Client: The target is an Enterococcus 3-oxoacyl-[acyl-carrier-protein] reductase, an enzyme of fatty acid synthesis. The site spans two helices and their adjoining loops.

Target sequence: MDYDESAIDRVLQINIKGATIFSKFFIQHLIDKETQGRIINISSISGQEGSSDALYGLSKAALLGLTKSLALRFSPQVLVNAVAPTMVDTEMMATIPEWRKKEYQQHHLIKDPVLPSDVADTVHFLLSEESSHYTGATFDLNNGGYLR

Starting antibody Fv: VH: EVQLQESGPSLVKPSQTLSLTCSVTGDSKKDASISWIRKFPGNKLEYMGYILKDGPINYHPSLKSRISITRDTSKNQYYLQLNSVTTEDTATYYCASGSGAVWGAGTTVTVSS VL: DIVLTQSPATLSVTPGDSVSLSCRASQSAFPIMHWYQQKSHESPRLLIKYTSELISGIPSRFSGSGSGTDFTLSINSVETEDFGMYFCQQLFNGYSTFGGGTKLEIK

This is the structural model for those sequences.
């Protein structure tokens, strides 16, 4: 773990506290408006299987716990689910070492990369009426790279 | 301004079905969110269930096997049925907006032979 | 289920006194605690939502606070129209629960 205390605080504030506070205000808004709503948390395969970046893995695992806790408390009015993608082909990929990219790809059963549009398609499904029976669930969008 | 009024029988025999109506007037927008709450002798409140503006219904687990909440949006009326009542169902029954900001006046129902 | 325990059951005070009414949740609460007043022969009236948000039209002598499992409704300088029952309410799993109530009465 190569973080000093200030960097640890920032990661925790952005990734865990931010998601929790946003969820709080969004849920209060839904209660005030007396209407249904949905929350989709974007986690990661790293939150499920772990990460060499421990704070990234911690932050993404926390979102899985938040998903279950909010679903338990606020379903059926608020449906709360998560998407846990593998490495997504974005410009951030340029900052990831090539050996790391190959490590993910070695575990994939589907060899085409996961694109941002694939994540968006899953989110769109989770916002639709077709997903009305899912809450507290995590959707493993990982090309088969982590089986559970 | 939304107003709510409960109506129905004041006396129901044990084992029968209690049927109550909540009439919504005022703000003529329809598909209101309505909750049913009852107050027992001794000033205890029990939340019974709700129906949201967009249709979803949920019931308190203790009542789930006996309760039905329905609506007729053409009449702006919301209905409560409670099956197989006992003397323990004697209470004042309220309908309220989903936010809790507006309550009906309540209707007292006695379950007695 | 979340159980809400209100204490004291009865609170006897003189007009002008300041009082605090307690509501304890059996589980840690996401801060969604509502408070209601019910006077004799009236329907409940919402005073406070989301722990501390005062409802429009409710006198500023009422306030709410709390976090976790412990929540408080405070009335600064009780007036004669304040006597009656007070209930706390919380949401859990798509339905609400109410506390057992505190009766505020004249000493």
């Amino acid at each position: 773990m190569d973080y000093d205390e200030s960097a640890i605080d920032r990661v925790l504030q952005i990734n865990i506290k931010g998601a929790t506070i946003f969820s709080k205000f969004f849920i209060q808004h839904l209660i005030d408006k007396e209407t249904q709503g949905r929350i989709i948390n974007i986690s990661s395969i790293s939150g499920q299987e772990g990460s060499s970046d421990a704070l990234y893995g911690l932050s993404k695992a926390a979102l899985l716990g938040l998903t279950k806790s909010l679903a338990l408390r606020f379903s059926p009015q608020v449906l709360v689910n998560a998407v846990a993608p593998t490495m997504v082909d974005t410009e951030m990929m340029a900052t990831i070492p090539e050996w790391r990219k190959k490590e993910y790809q070695q575990h994939h059963l589907i060899k085409d990369p996961v694109l941002p549009s694939d994540v968006a398609d899953t989110v769109h499904f989770l916002l639709s009426e077709e997903s009305s029976h899912y809450t507290g669930a995590t959707f493993d969008l990982n090309n088969g790279g982590y089986l559970r | 301004e939304v107003q709510l009024q409960e109506s129905g029988p004041s006396l129901v025999k044990p084992s029968q079905t209690l049927s109550l109506t909540c009439s919504v007037t005022g703000d003529s927008k329809k598909d209101a969110s309505i909750s049913w709450i009852r107050k027992f002798p001794g000033n205890k409140l029990e939340y019974m269930g709700y129906i949201l503006k967009d249709g979803p219904i949920n019931y308190h687990p203790s009542l789930k096997s006996r309760i039905s909440i329905t609506r007729d949006t053409s009449k702006n009326q919301y209905y409560l049925q409670l099956n197989s009542v006992t003397t323990e169902d004697t209470a004042t029954y309220y309908c309220a907006s989903g936010s809790g900001a507006v309550w009906g006046a309540g209707t007292t129902v006695t379950v007695s032979s | 289920d979340i159980v809400l325990t209100q204490s004291p059951a009865t609170l006897s005070v003189t007009p002008g006194d300041s009082v605090s009414l307690s509501c304890r949740a059996s589980q840690s609460a996401f801060p969604i605690m509502h408070w209601y007043q019910q006077k004799s022969h009236e329907s409940p009236r919402l005073l406070i939502k989301y722990t501390s948000e005062l409802i429009s039209g409710i006198p500023s002598r009422f306030s709410g606070s709390g976090s976790g499992t412990d929540f408080t409704l405070s009335i600064n300088s009780v007036e004669t129209e304040d006597f009656g029952m007070y209930f706390c309410q919380q949401l859990f799993n798509g339905y609400s629960t109410f506390g057992g109530g505190t009766k505020l009465e004249i000493k």

Consultant: All structures and binding effects here are computed, not measured. Numbering is sequential along each chain. Antibody residues are marked heavy or light; the rest are the target's. Each design builds on and is compared with the best so far, the incumbent.

Client: Consider light I32F. Does it raise, lower, or preserve binding?

Consultant: It sharply lowers predicted binding. Light Ile32 rests against Phe74, and with phenylalanine this antibody has no reliable placement. The contacts don't explain why.

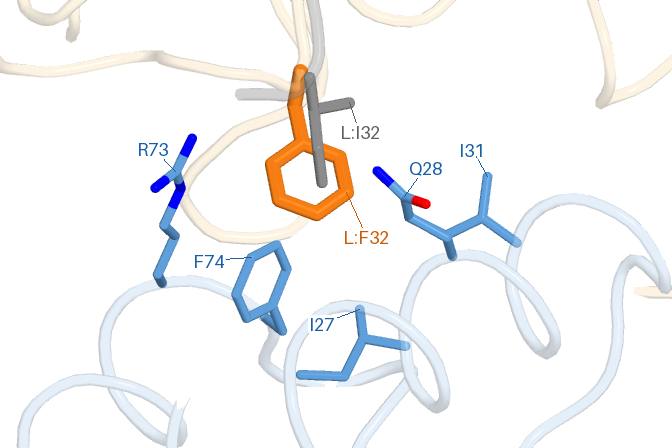
Light I32F near Ile31 and Phe74, with the old side chain gray, the new orange and target residues blue. In every panel, a dashed line is a polar contact in that particular model; only those that persist from model to model count as bonds in the text.

Client: Should I prioritize heavy D54S with light Y50S/N93E/G94A?

Consultant: No, predicted binding falls steeply, and the docking is uncertain. Light Tyr50 lies against Gln28, Ile31 and Asp32, a surface serine probably cannot cover, but any of the four replacements could contribute.

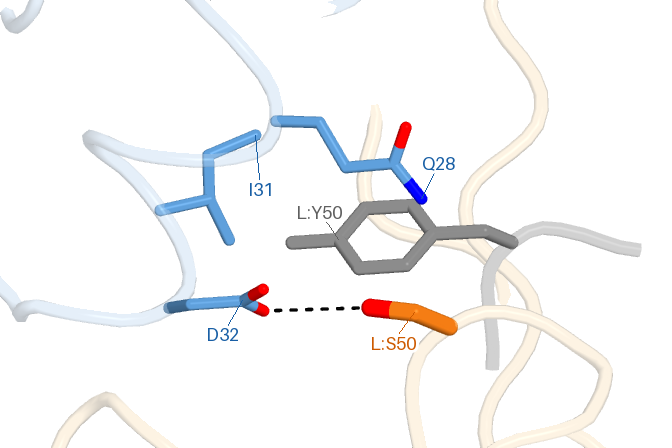
Light Y50S beside Gln28, Ile31 and Asp32.

Client: What's heavy K53R with light G94H likely to do to binding?

Consultant: Diminish it, the predictions say. Heavy Lys53 touches Glu34, and light Gly94 shares a backbone hydrogen bond with Ser75. No dependable complex emerges to show which change matters.

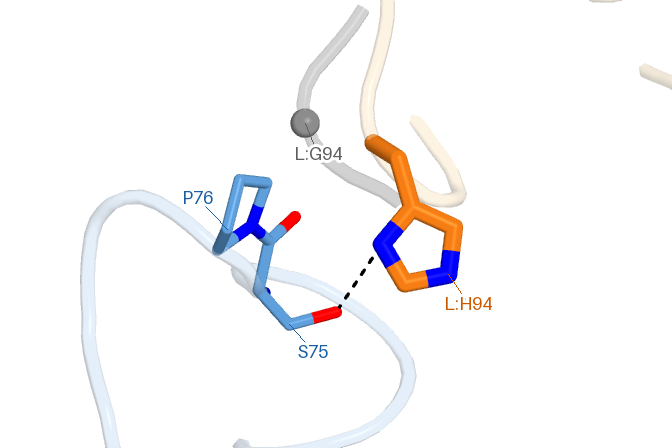
Light G94H beside Ser75 and Pro76.

Client: Is light G94R alone likely to strengthen binding?

Consultant: No, it is expected to weaken it. Arginine may disturb the backbone bond to Ser75, though the structure is too uncertain to tell.

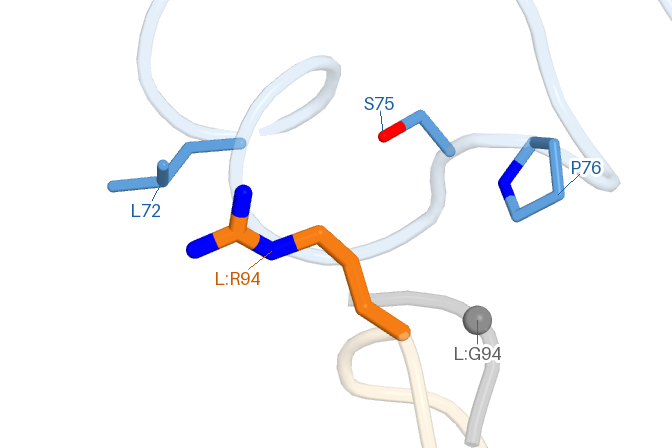
Light G94R near Leu72, Ser75 and Pro76.

Client: Would I regret ordering heavy S33A/G98A with light S28T/K49I?

Consultant: Probably; modelled binding gets much worse, with no clear placement. Heavy Ser33 and heavy Gly98 hydrogen-bond to Glu34, and light Lys49 forms a salt bridge with Asp32. Removing a hydroxyl and a charge plausibly hurts, though neither is isolated.

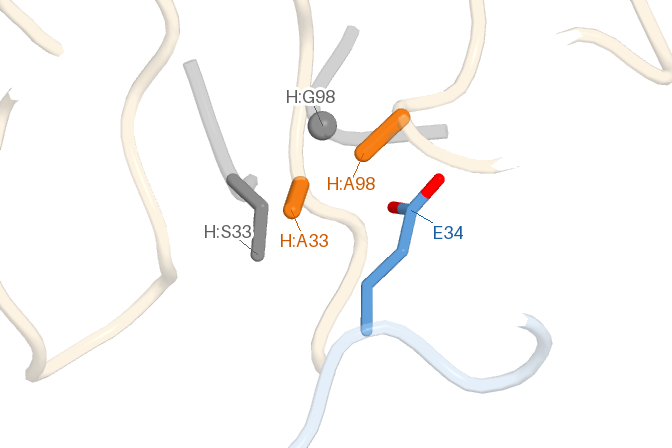
Heavy S33A/G98A around Glu34.

Client: Consider light F30R. Does binding rise, fall, or hold?

Consultant: It falls greatly in the prediction. Light Phe30 sits against Lys24 and Phe74. Arginine's contacts are unresolved, but its positive charge may be unwelcome beside that lysine.

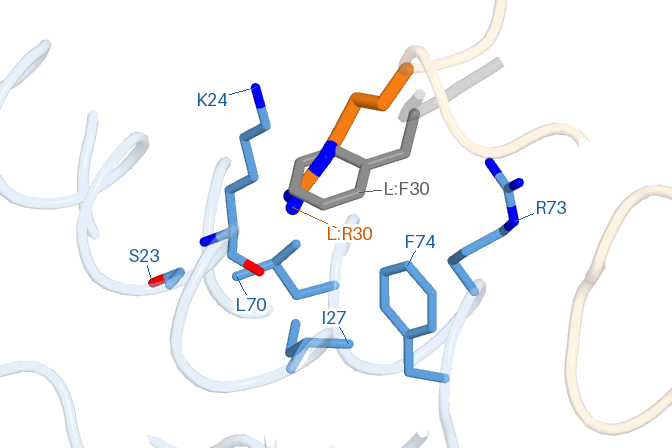
Light F30R overlaid on the incumbent's pose, near Lys24, Arg73 and Phe74.

Client: Does heavy D31V/A32V/D54E with light F30L deserve priority?

Consultant: No, computed binding drops a long way. Of these positions, only light Phe30 makes substantial contact, but with four replacements and no trustworthy complex, the cause stays open.

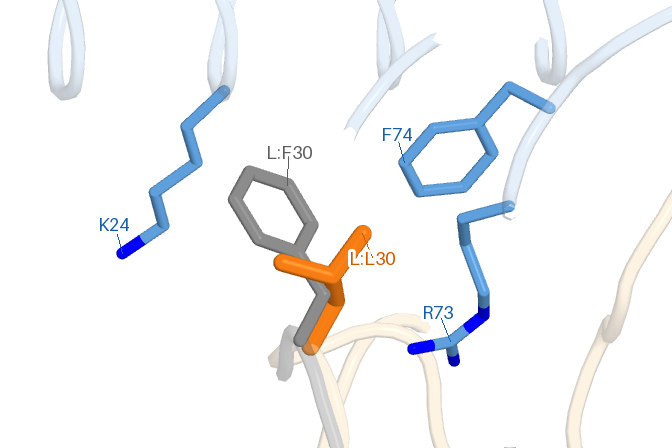
Light F30L overlaid on the incumbent's pose, near Lys24, Arg73 and Phe74.

Client: What's light Y50I/L91V likely to do?

Consultant: Severely diminish predicted binding. Light Leu91 only grazes the target, whereas light Tyr50 hydrogen-bonds to Asp32 and the Gln28 backbone. Isoleucine's side chain cannot do that, making it the likelier cause, though the new arrangement is unclear.

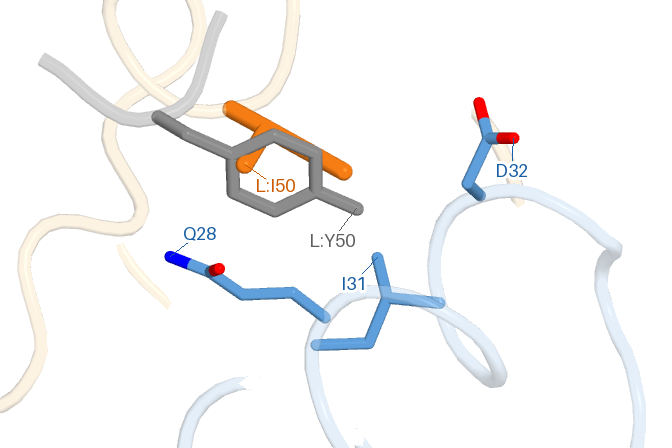
Light Y50I facing Gln28, Ile31 and Asp32.

Client: Is light Y50G likely to strengthen binding?

Consultant: No, predicted binding is far weaker, with no settled docking. Glycine removes both the packing ring and the bonding hydroxyl, suggesting that this tyrosine matters in its own right.

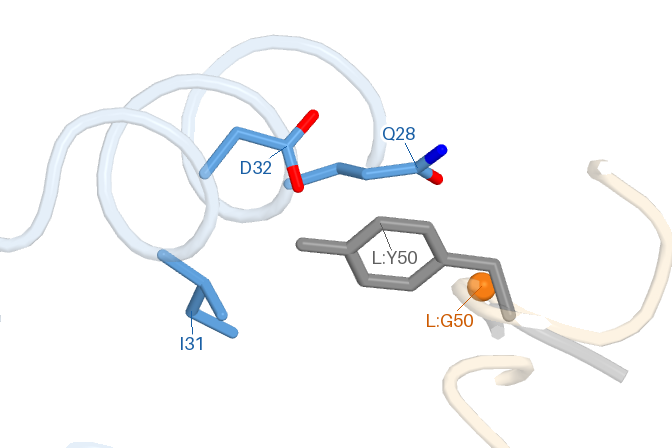
Light Y50G beside Gln28, Ile31 and Asp32.

Client: Is heavy D54H something I'd regret ordering?

Consultant: Probably; expected binding gets worse. Heavy Asp54 merely brushes Thr35 and Gln36, and histidine cannot be placed reliably, so the contacts offer no explanation. The starting design remains the incumbent.

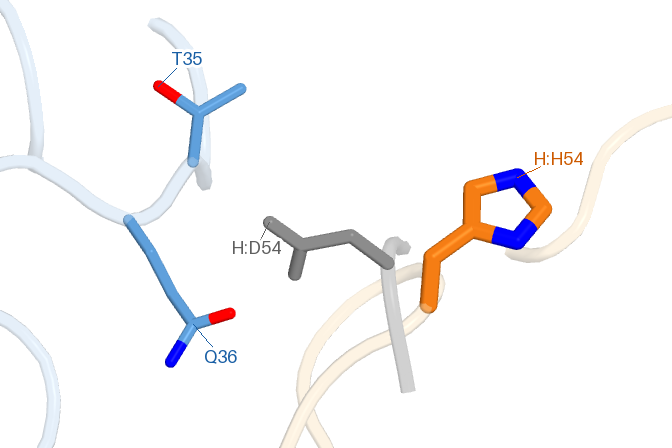
Heavy D54H near Thr35 and Gln36.

Client: Consider heavy A32R/D54Q with light P31D/G94Q. Does it raise, lower, or preserve binding?

Consultant: It raises predicted binding and becomes the incumbent. Heavy Arg32 forms a salt bridge with Glu34, where alanine has no steady contact. Light Asp31 turns proline's packing against Lys24 into another salt bridge. Heavy Gln54, longer than aspartate, hydrogen-bonds to Thr35 and the Gln36 backbone.

In exchange, light Gln94 gives up the Ser75 backbone bond, heavy Gly98 its bond to Glu34, and heavy Pro56 and heavy Asn58 their packing on Gln36 and Pro76. The complementary charges and new bonds plausibly outweigh this, but no single replacement can take the credit.

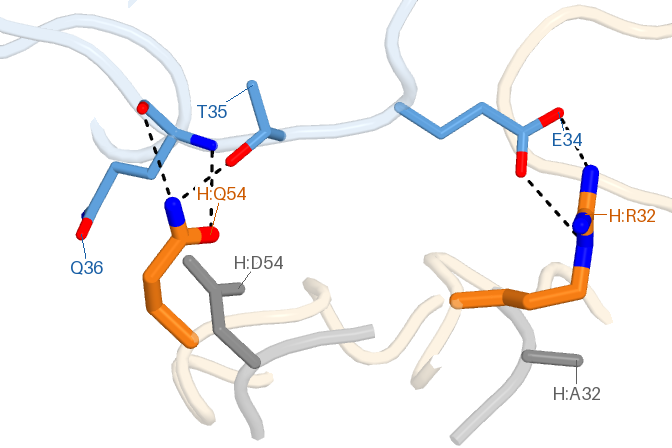
Heavy A32R/D54Q along Glu34, Thr35 and Gln36.

Client: Should I prioritize heavy R32A/S99G with light K49R/L91A?

Consultant: No, modelled binding falls sharply, leaving no credible complex. Heavy Arg32 and heavy Ser99 both engage Glu34, so removing their side chains may loosen that hold. The light replacements could also contribute.

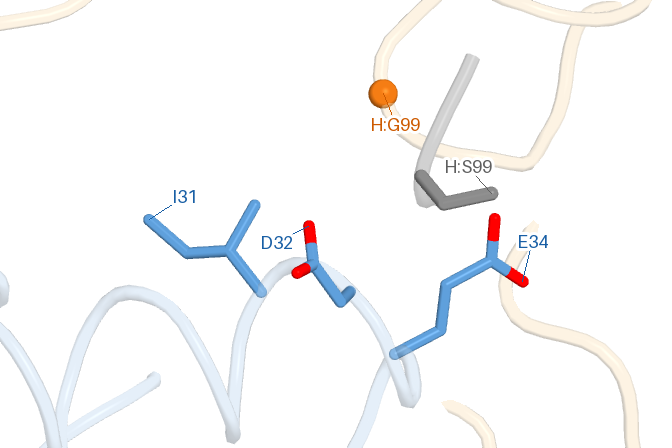
Heavy S99G near Ile31, Asp32 and Glu34.

Client: What's light Y50R likely to do?

Consultant: Greatly diminish binding, by prediction. Arginine could in principle pair with Asp32, yet no convincing placement appears. It probably cannot reproduce tyrosine's flat fit against the helix.

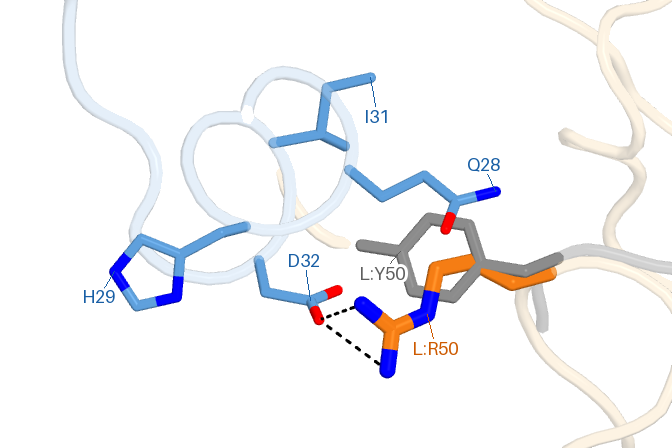
Light Y50R beside Gln28, His29, Ile31 and Asp32.

Client: Is light Q94W likely to strengthen binding?

Consultant: No, it weakens computed binding. Light Gln94 skims Leu72, Arg73 and Ser75, while tryptophan skims only Ser75. The bulk apparently buys no packing, and a new bond from the light Leu91 backbone to Arg73 doesn't rescue the design.

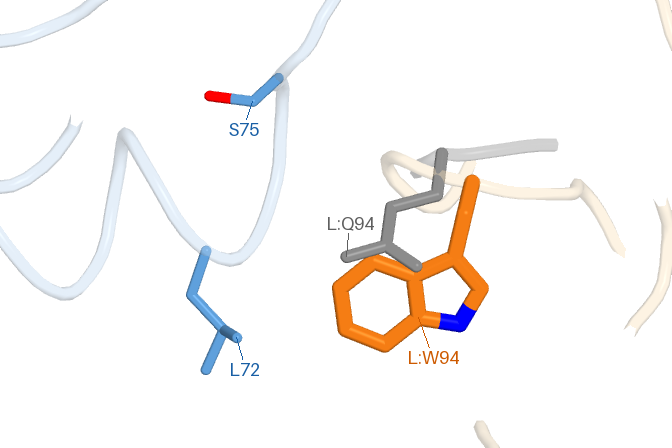
Light Q94W near Leu72 and Ser75.

Client: Would I regret ordering heavy Y50F/L52W with light F30Y/I32L?

Consultant: Probably; predicted binding is much worse. Both heavy positions touch Pro76, and both light positions touch Phe74. Reshaping two patches together may spoil the fit, but the new contacts are undetermined.

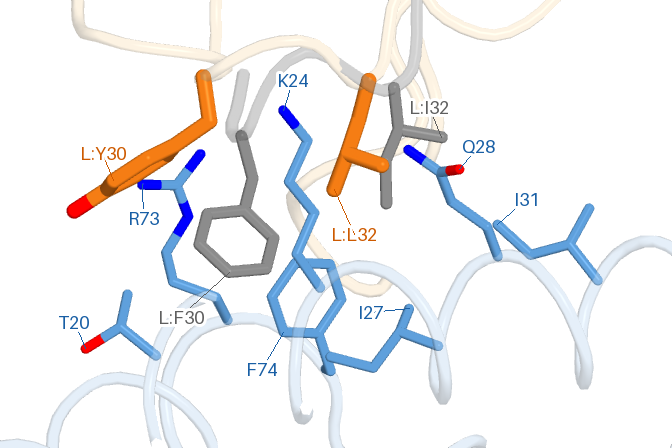
Light F30Y/I32L overlaid on the incumbent's pose, near Lys24, Ile31 and Phe74.

Client: Consider light I32F on the present incumbent. Does binding rise, fall, or hold?

Consultant: It is predicted to rise, and this becomes the incumbent. Light Ile32 reaches Ile31 and Phe74; the larger ring adds Lys24, Ile27 and Gln28. Light Phe30 meanwhile leaves Leu70 and Phe74. The same replacement fares badly in the starting design, so its value depends on context. Replacing neighbouring light Pro31 may let the loop accommodate it.

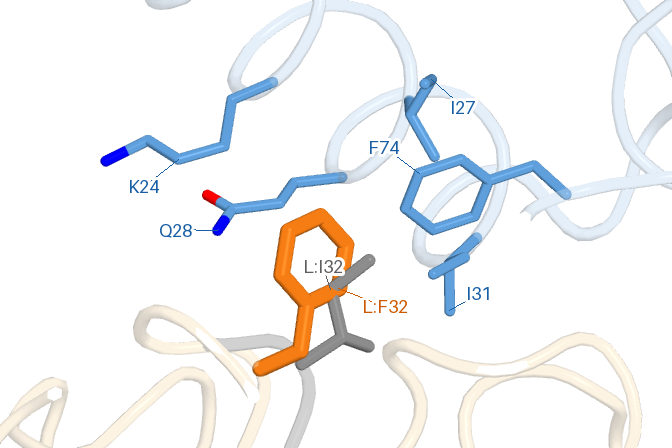
Light I32F among Lys24, Ile27, Gln28, Ile31 and Phe74.

Client: Should I prioritize heavy G98Y with light F30L?

Consultant: Yes, predicted binding rises, and both carry forward. Heavy Gly98 scarcely meets the target, whereas tyrosine lies against Ile31, Glu34 and Gln77, hydrogen-bonding to Gln77 and, through its backbone, Glu34. Light Gln94 also gains a bond to Ser75. Light Phe30 is already marginal, and leucine makes no steady contact. That points to the tyrosine, though the two replacements aren't separated.

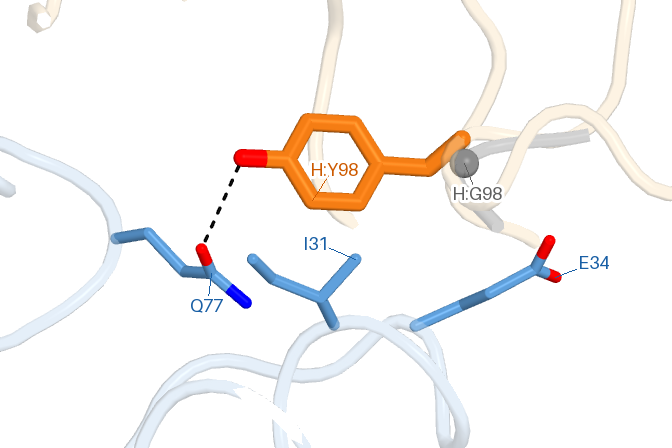
Heavy G98Y beside Ile31, Glu34 and Gln77.

Client: Which design is best overall?

Consultant: That one, carrying heavy A32R/D54Q/G98Y and light F30L/P31D/I32F/G94Q. Its predicted binding is far better than the start's, with a confidently modelled interface.

Final sequence: VH: EVQLQESGPSLVKPSQTLSLTCSVTGDSKKDRSISWIRKFPGNKLEYMGYILKQGPINYHPSLKSRISITRDTSKNQYYLQLNSVTTEDTATYYCASYSGAVWGAGTTVTVSS VL: DIVLTQSPATLSVTPGDSVSLSCRASQSALDFMHWYQQKSHESPRLLIKYTSELISGIPSRFSGSGSGTDFTLSINSVETEDFGMYFCQQLFNQYSTFGGGTKLEIK

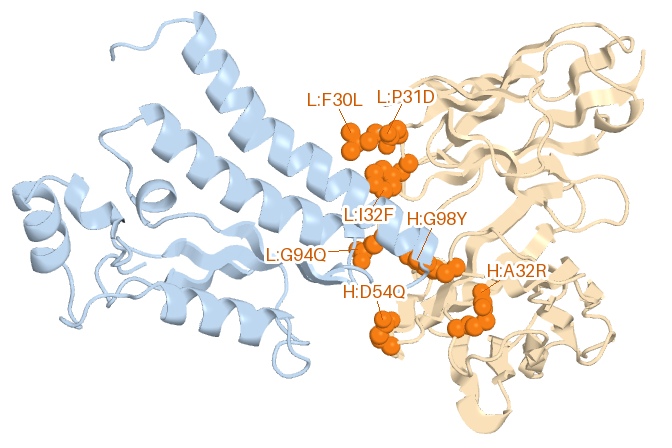
The whole final complex, target pale blue and binder pale orange, with side chains that differ from the start as orange spheres.

Client: What does this target want from a binder?

Consultant: The predictions favor aromatic rings around the target's Ile31: light Phe32 reaching Ile27 and Phe74, light Tyr50 bonding to Gln28 and Asp32, and heavy Tyr98 extending to Gln77. Around them, they favor opposite charges: heavy Arg32 for Glu34, light Asp31 for Lys24, and light Lys49 for Asp32. Neutral polar side chains suit the loops, with heavy Ser33 and heavy Ser99 at Glu34, heavy Gln54 at Thr35 and Gln36, and light Gln94 at Ser75. Much of this evidence comes from grouped replacements.

They disfavor replacing light Tyr50, stripping Glu34 of its partners, arginine at light 30 or 94, tryptophan at light 94, and histidine at heavy 54. They favor light Phe32 only in the remodelled interface, so keep it together with the replacements that precede it.